Engineer: The target is 2-oxo-4-hydroxy-4-carboxy-5-ureidoimidazoline decarboxylase.

Target sequence: MSGLERLNKMMSSEARAELLRCCGSSRWADGMVRSRPFRDAEHLLAEAAWLWKQTGPEDWREAITHHPRIGDVSQLRAKFASTATWSSQEQGGVVGADEAVLQGLADGNAEYERRFGFIFLVCATGKSAAEMLALLRERLDNSPDEELRIAAEEQAKITRIRLEKLLAS

Starting minibinder: PPPPLSPEDQERMERIIQVLMWMLDQQLDPNQLAEALAAFLGGDDEDDEESERFRQAFFMQLFQAMQRMQEQMSPEELMDLFFQ

The two are predicted to dock like this:
Amino acid sequence: MSGLERLNKMMSSEARAELLRCCGSSRWADGMVRSRPFRDAEHLLAEAAWLWKQTGPEDWREAITHHPRIGDVSQLRAKFASTATWSSQEQGGVVGADEAVLQGLADGNAEYERRFGFIFLVCATGKSAAEMLALLRERLDNSPDEELRIAAEEQAKITRIRLEKLLAS
Amino acid sequence: PPPPLSPEDQERMERIIQVLMWMLDQQLDPNQLAEALAAFLGGDDEDDEESERFRQAFFMQLFQAMQRMQEQMSPEELMDLFFQ
């Protein structure tokens, strides 16, 4: 059964849960459930985009708060006892982030959340760590209202990719 | 058991893991994660027992963080990502 067929046929409560994993807006998810059955992937993605356009700041904040935070990683009992050799490619490219960029993102993400009250959202597909850091630094200067709208646009990109992954499963 | 990492190394590790988990939430391609990890881990000298301890601790804590975040990456998928 294709992912589309599965989504169209599952119980509404199950479909809602799946859709909330793509975007944490209750208004958006409920609208998507009501729009079933979707004819094809194109129809589903177009409806997702259309319904997101009908949302506003409260819905955007709700969606953003459903992005998970990294939990405590202390105390781990390993199941991976075998040794493994890491092979690294010396190809630097745009993707070859060093630790300074990753630490800059850690610092910038903390500053962003202190300033705006929500986590930094940027669709990371196809972006290097350095590109994400540059965007973070540029967006730190935005007004709160402008930044919330930009975060909503990034949420829409993340939602599309998560829906594509849902359909491919 | 081996001695714990220094507080500095533990904090360094935790900050990087948080960034990587944030990137995955932001839809980083898993292949991009492998490249970011290779660059990060390859930046240290590759030769000694201390570097190996750090890499082992890092891998273990990253795996646990991914499990807690409800990212649906199995241990096998994570191993494949790290050992491609």

Analyst: All structures and outcomes here are computed predictions, and none has been confirmed by experiment.

Engineer: Binder F63, in helix 3, has no steady contact with the target. Is F63W likely to hurt the interaction?

Analyst: No, predicted binding stays about the same, so the starting sequence remains the working design. Tryptophan makes no lasting contact either, which may be why its bulk matters little.

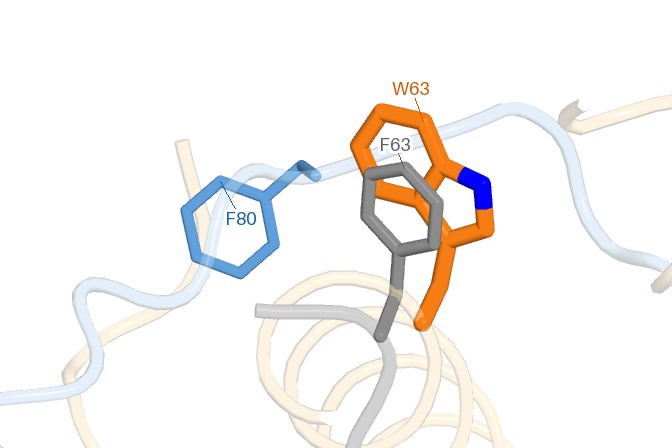
F63W is shown with the old side chain in gray, the new one in orange and target F80 in blue. In every panel, a dashed line is a polar contact in that particular model; the description keeps to bonds found in a majority of the models.

Engineer: Binder L28, in the loop after helix 1, rests against target A124. Is L28V likely to be harmful?

Analyst: No, the predicted benefit is large, and V28 enters the working design. Valine still meets A124, but the binder shifts. Binder Q26 now packs against target V122, while binder D29 touches target T125 and hydrogen-bonds to the backbone of target G126. Binder Q32 gives up its hydrogen bonds to the target backbone. The shorter, branched side chain may let the loop seat better.

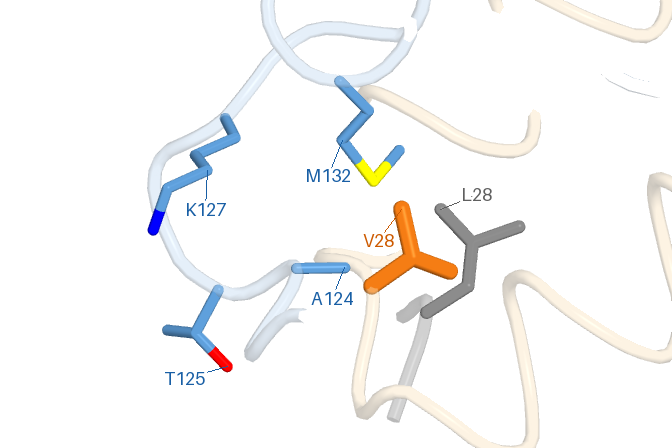
L28V is shown with target A124, T125, K127 and M132.

Engineer: Binder F40, in helix 2, lies against target E99. Which binds more strongly, F40Q or the working design?

Analyst: The working design is predicted to, so F40 stays. Glutamine only grazes target E99 and L102, the pose moves, and binder R15 loses its hydrogen bond to the backbone of target Q103. The ring probably supplies a broad packing surface that a flexible polar chain cannot.

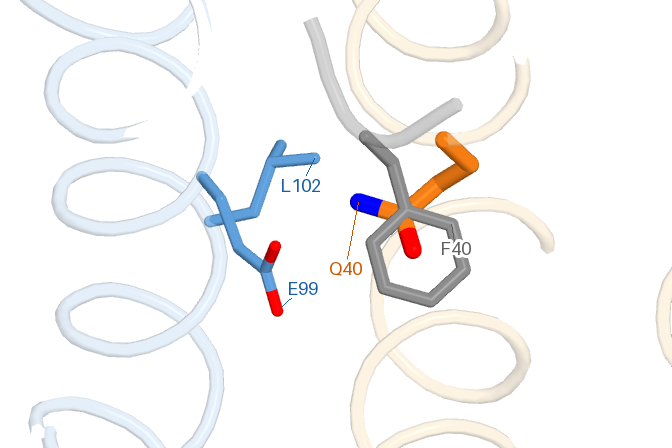
F40Q is shown with target E99 and L102, the old binder overlaid on the new pose.

Engineer: Binder L41, also in helix 2, makes no lasting target contact. Can I order L41Y without losing binding?

Analyst: No, binding is expected to drop. Tyrosine finds no steady partner either, yet the pose shifts, bringing binder P2 against target T85 and binder R53 against target W86. Leucine may help organize the binder's own helices.

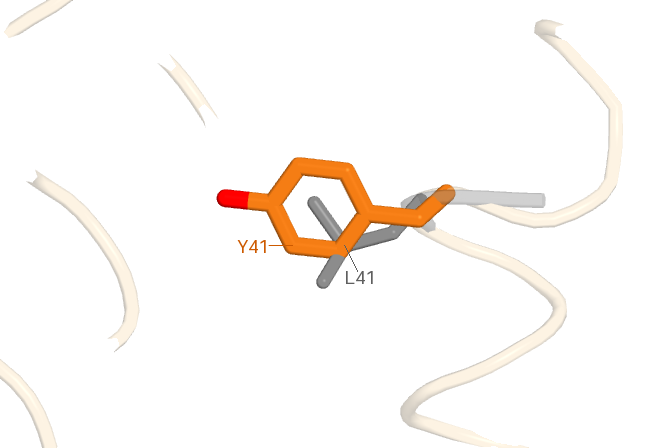
L41Y is shown with the old binder overlaid on the new pose and no target residue close enough to draw.

Engineer: Binder M69, in helix 3, touches target P68. Would M69N hurt the interaction?

Analyst: No, modelled binding is about the same, and the working design keeps M69. Asparagine only brushes P68, while binder Q64 picks up target L76. Either the methionine contact contributes little or the new one offsets its loss.

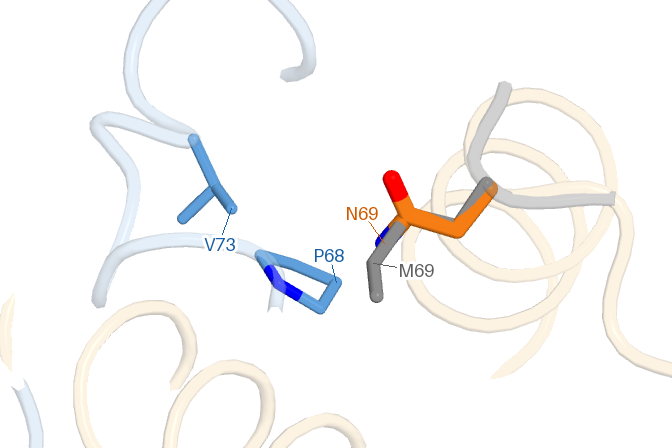
M69N is shown with target P68 and V73.

Engineer: Binder R68, in helix 3, just reaches target Q75 and L76. Is R68E likely to be harmful?

Analyst: No, it is predicted to be neutral, and it is not carried forward. In a shifted pose, glutamate lightly contacts target L76 and K79. The position seems too peripheral for a charge reversal to matter.

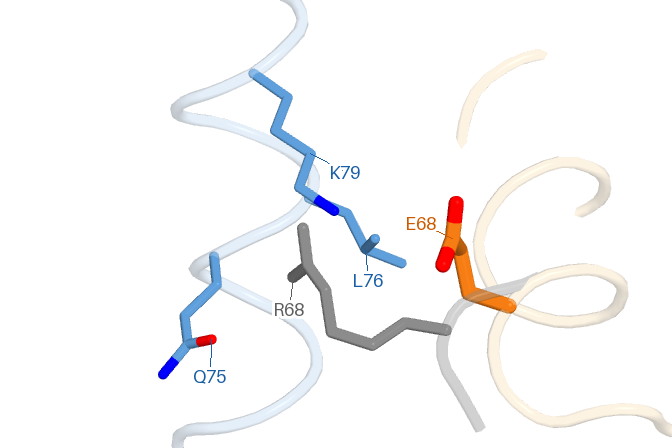
R68E is shown with target Q75, L76 and K79.

Engineer: Back at binder L41, which has no steady target partner, how does L41E rank against the working design?

Analyst: The working design has the stronger predicted binding. Glutamate makes no steady contact, so the interface offers no explanation. Since both an aromatic and a charged replacement fare worse, I infer that leucine's size and hydrophobicity suit the binder's fold.

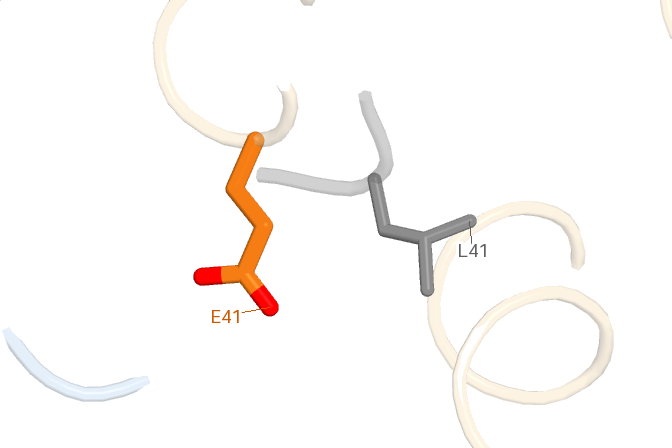
L41E is shown with no target residue near enough to draw.

Engineer: Binder E35, in helix 2, also lacks a stable target contact. Can I order E35D without losing binding?

Analyst: Yes, binding is expected to hold steady, though the working design keeps E35. Aspartate preserves the charge and likewise has no steady partner, which probably makes it tolerable. Binder Q26 loses its packing against target V122 at no evident cost.

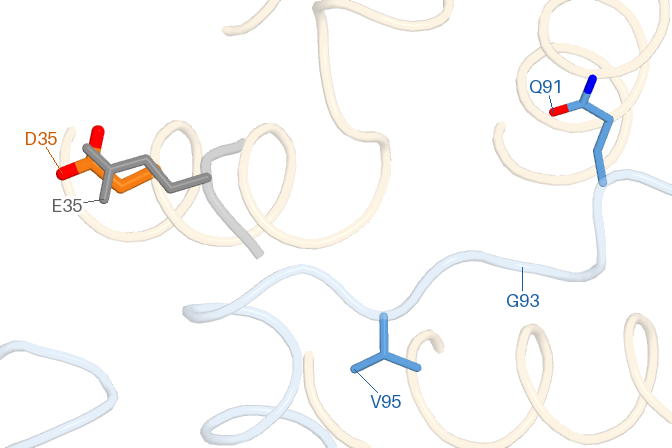
E35D is shown with target Q91, G93 and V95.

Engineer: Binder M60, in helix 3, grazes target F80. Is M60F likely to weaken the interaction?

Analyst: No, the computed interaction is about the same, so M60 stays. Two aromatic rings could in principle stack, but the new phenylalanine forms no lasting target contact. This position appears to contribute little.

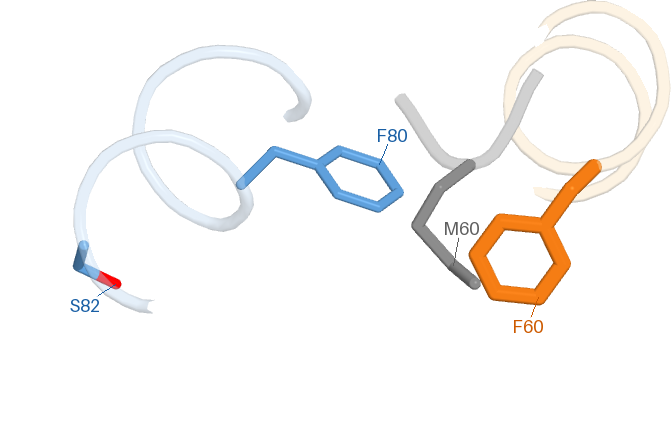
M60F is shown with target F80 and S82.

Engineer: Binder Q72, in the loop after helix 3, leans on target K165. Is Q72P likely to harm binding?

Analyst: No, it is predicted to help, and P72 joins V28 in the working design. Proline has no steady target contact and the pose shifts, so direct contacts do not explain the gain. Its ring restricts the backbone and may hold the loop in a favorable shape.

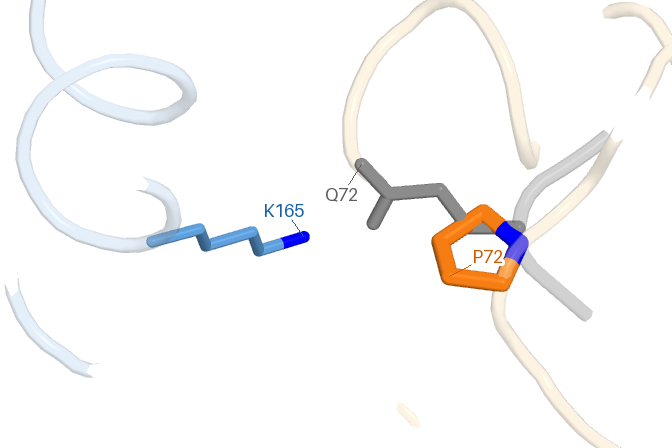
Q72P is shown with target K165.

Engineer: Binder Q61, in helix 3, sits against target F80. Which binds more strongly, Q61M or the working design?

Analyst: The working design, according to the prediction. Methionine contacts target L76 instead, the binder moves, and binder M69 loses target P68. The new hydrophobic contact may draw helix 3 out of a better position.

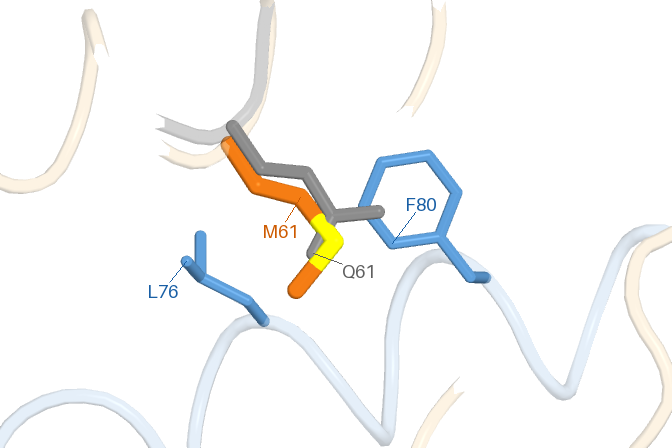
Q61M is shown with target L76 and F80.

Engineer: Binder I16, in helix 1, nestles against target L102 and Q103. Can I order I16L without worrying about binding?

Analyst: No, predicted binding falls sharply. Leucine keeps target L102 but trades Q103 for E99. Binder F40 loses target E99, and binder M69 loses target P68. Leucine and isoleucine are the same size, so where the side chain branches probably matters here.

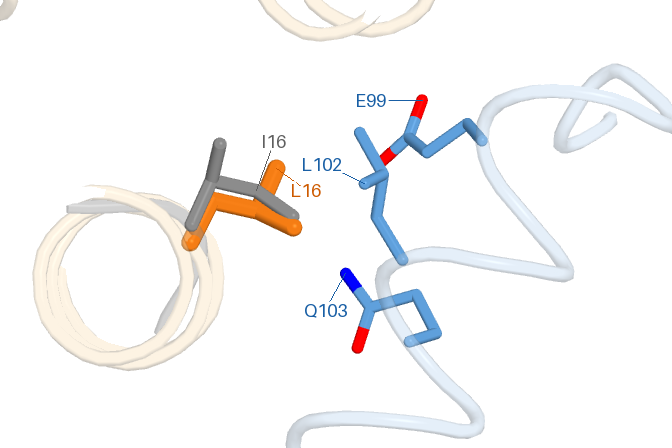
I16L is shown with target E99, L102 and Q103.

Engineer: Binder A65, in helix 3, scarcely reaches target L76. Would A65I hurt the interaction?

Analyst: Yes, it is predicted to hurt, so A65 stays. Isoleucine does pack against target V73 and L76, but more contact need not mean a better fit. Its bulk may crowd the interface, and it favors a helix less than alanine does.

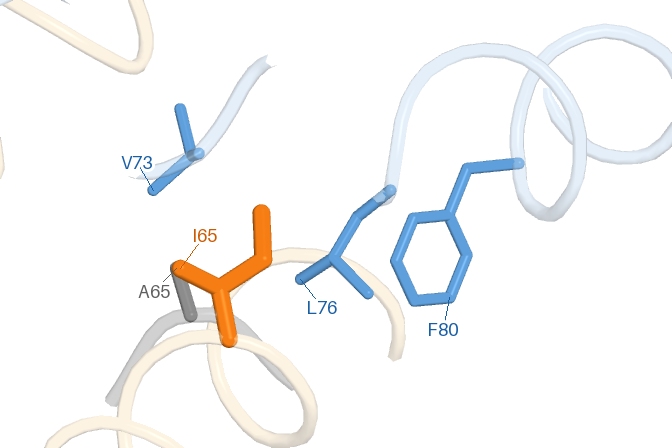
A65I is shown with target V73, L76 and F80.

Engineer: Returning to binder I16, against target L102 and Q103, is I16S likely to be harmful?

Analyst: Yes, modelled binding is weaker, and I16 stays. Serine only skims Q103, binder F40 gains target L102, and binder Q32 loses target K127. Both replacements here give up packing against Q103. Leucine's loss is the larger, which suggests that isoleucine's shape matters beyond its hydrophobicity.

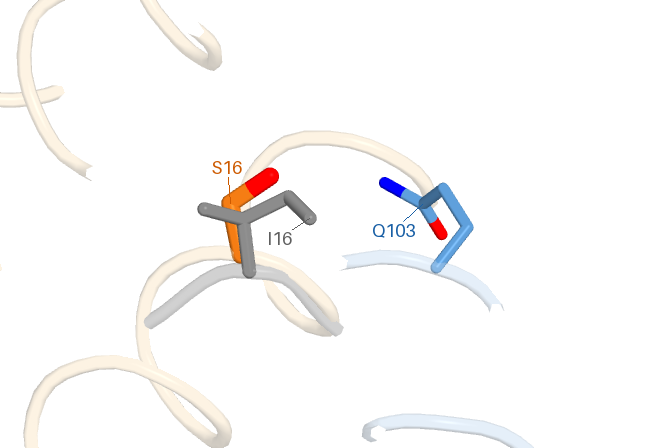
I16S is shown with target Q103, the old binder overlaid on the new pose.

Engineer: Binder Q26, at the end of helix 1, touches target V122, hydrogen-bonds to its backbone, and shares a backbone-to-backbone hydrogen bond with target A124. How does Q26M rank against the working design?

Analyst: They look equivalent in predicted binding, so Q26 remains. Methionine keeps the A124 bond and packs among target H67, L121, V122 and I158. That largely hydrophobic packing probably compensates for the lost hydrogen bond to V122.

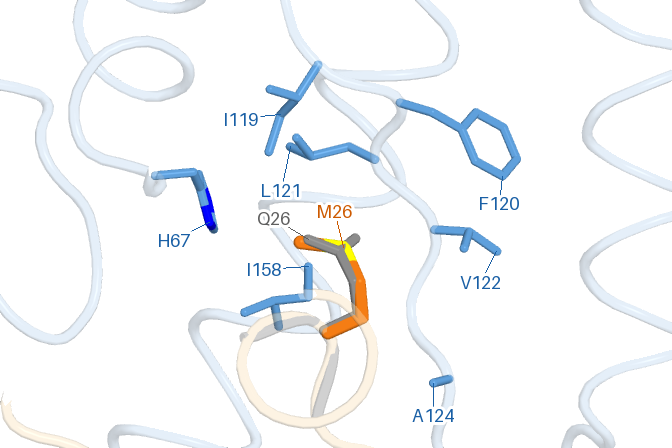
Q26M is shown with target H67, I119, F120, L121, V122, A124 and I158.

Engineer: Binder D25, in helix 1, touches target H67 and P68, hydrogen-bonds to H67, and holds target R162 through a salt bridge and a backbone hydrogen bond. Can I order D25K without losing binding?

Analyst: No, a large drop is predicted. The binder takes a different pose, with lysine only brushing target H67, I119, L121, I158 and R162. Placing a positive charge beside that arginine probably turns attraction into repulsion and dismantles the polar network.

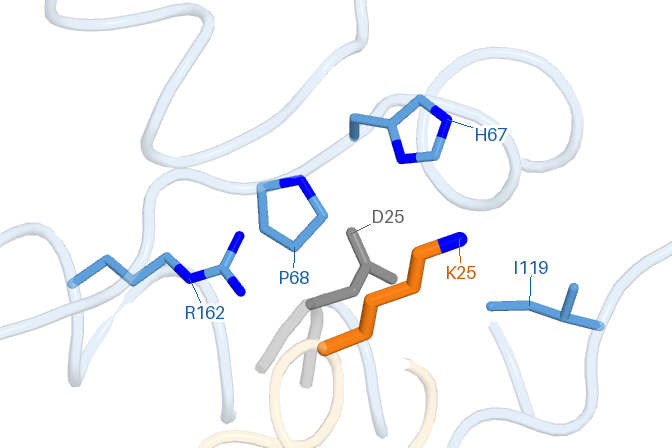
D25K is shown with target H67, P68, I119 and R162, the old binder overlaid on the new pose.

Engineer: Which design is best overall?

Analyst: L28V/Q72P, which has a confidently modelled interface and far better predicted binding than the start.

Final sequence: PPPPLSPEDQERMERIIQVLMWMLDQQVDPNQLAEALAAFLGGDDEDDEESERFRQAFFMQLFQAMQRMQEPMSPEELMDLFFQ

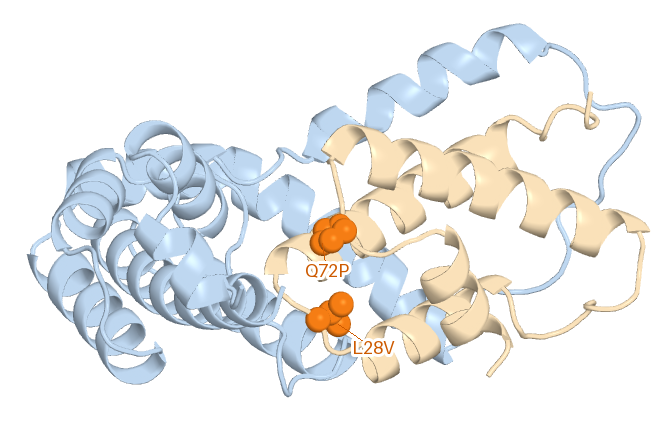
The final complex is shown with the target in pale blue, the binder in pale orange and the L28V/Q72P side chains as orange spheres.

Engineer: What does this target want from a binder?

Analyst: The predictions favor an interface carried by binder helix 1 and the following loop. They call for isoleucine at 16 against target L102 and Q103, aspartate at 25 facing target H67 and R162, and valine at 28 beside target A124. Position 26 accepts glutamine or methionine, both keeping the backbone bond. Binder R12 and R15 pair with target E99 and D107, binder W22 covers a largely hydrophobic patch, and binder Q27 bonds to target T125 and K165, though no replacement tests those roles.

Elsewhere on the binder, the predictions favor phenylalanine at 40, leucine at 41 and proline at 72, while 35, 60, 63, 68 and 69 tolerate the replacements tried. They argue against a positive charge at 25, reshaping or shrinking 16, glutamine at 40, tyrosine or glutamate at 41, and extending hydrophobic side chains from 61 or 65 toward target L76.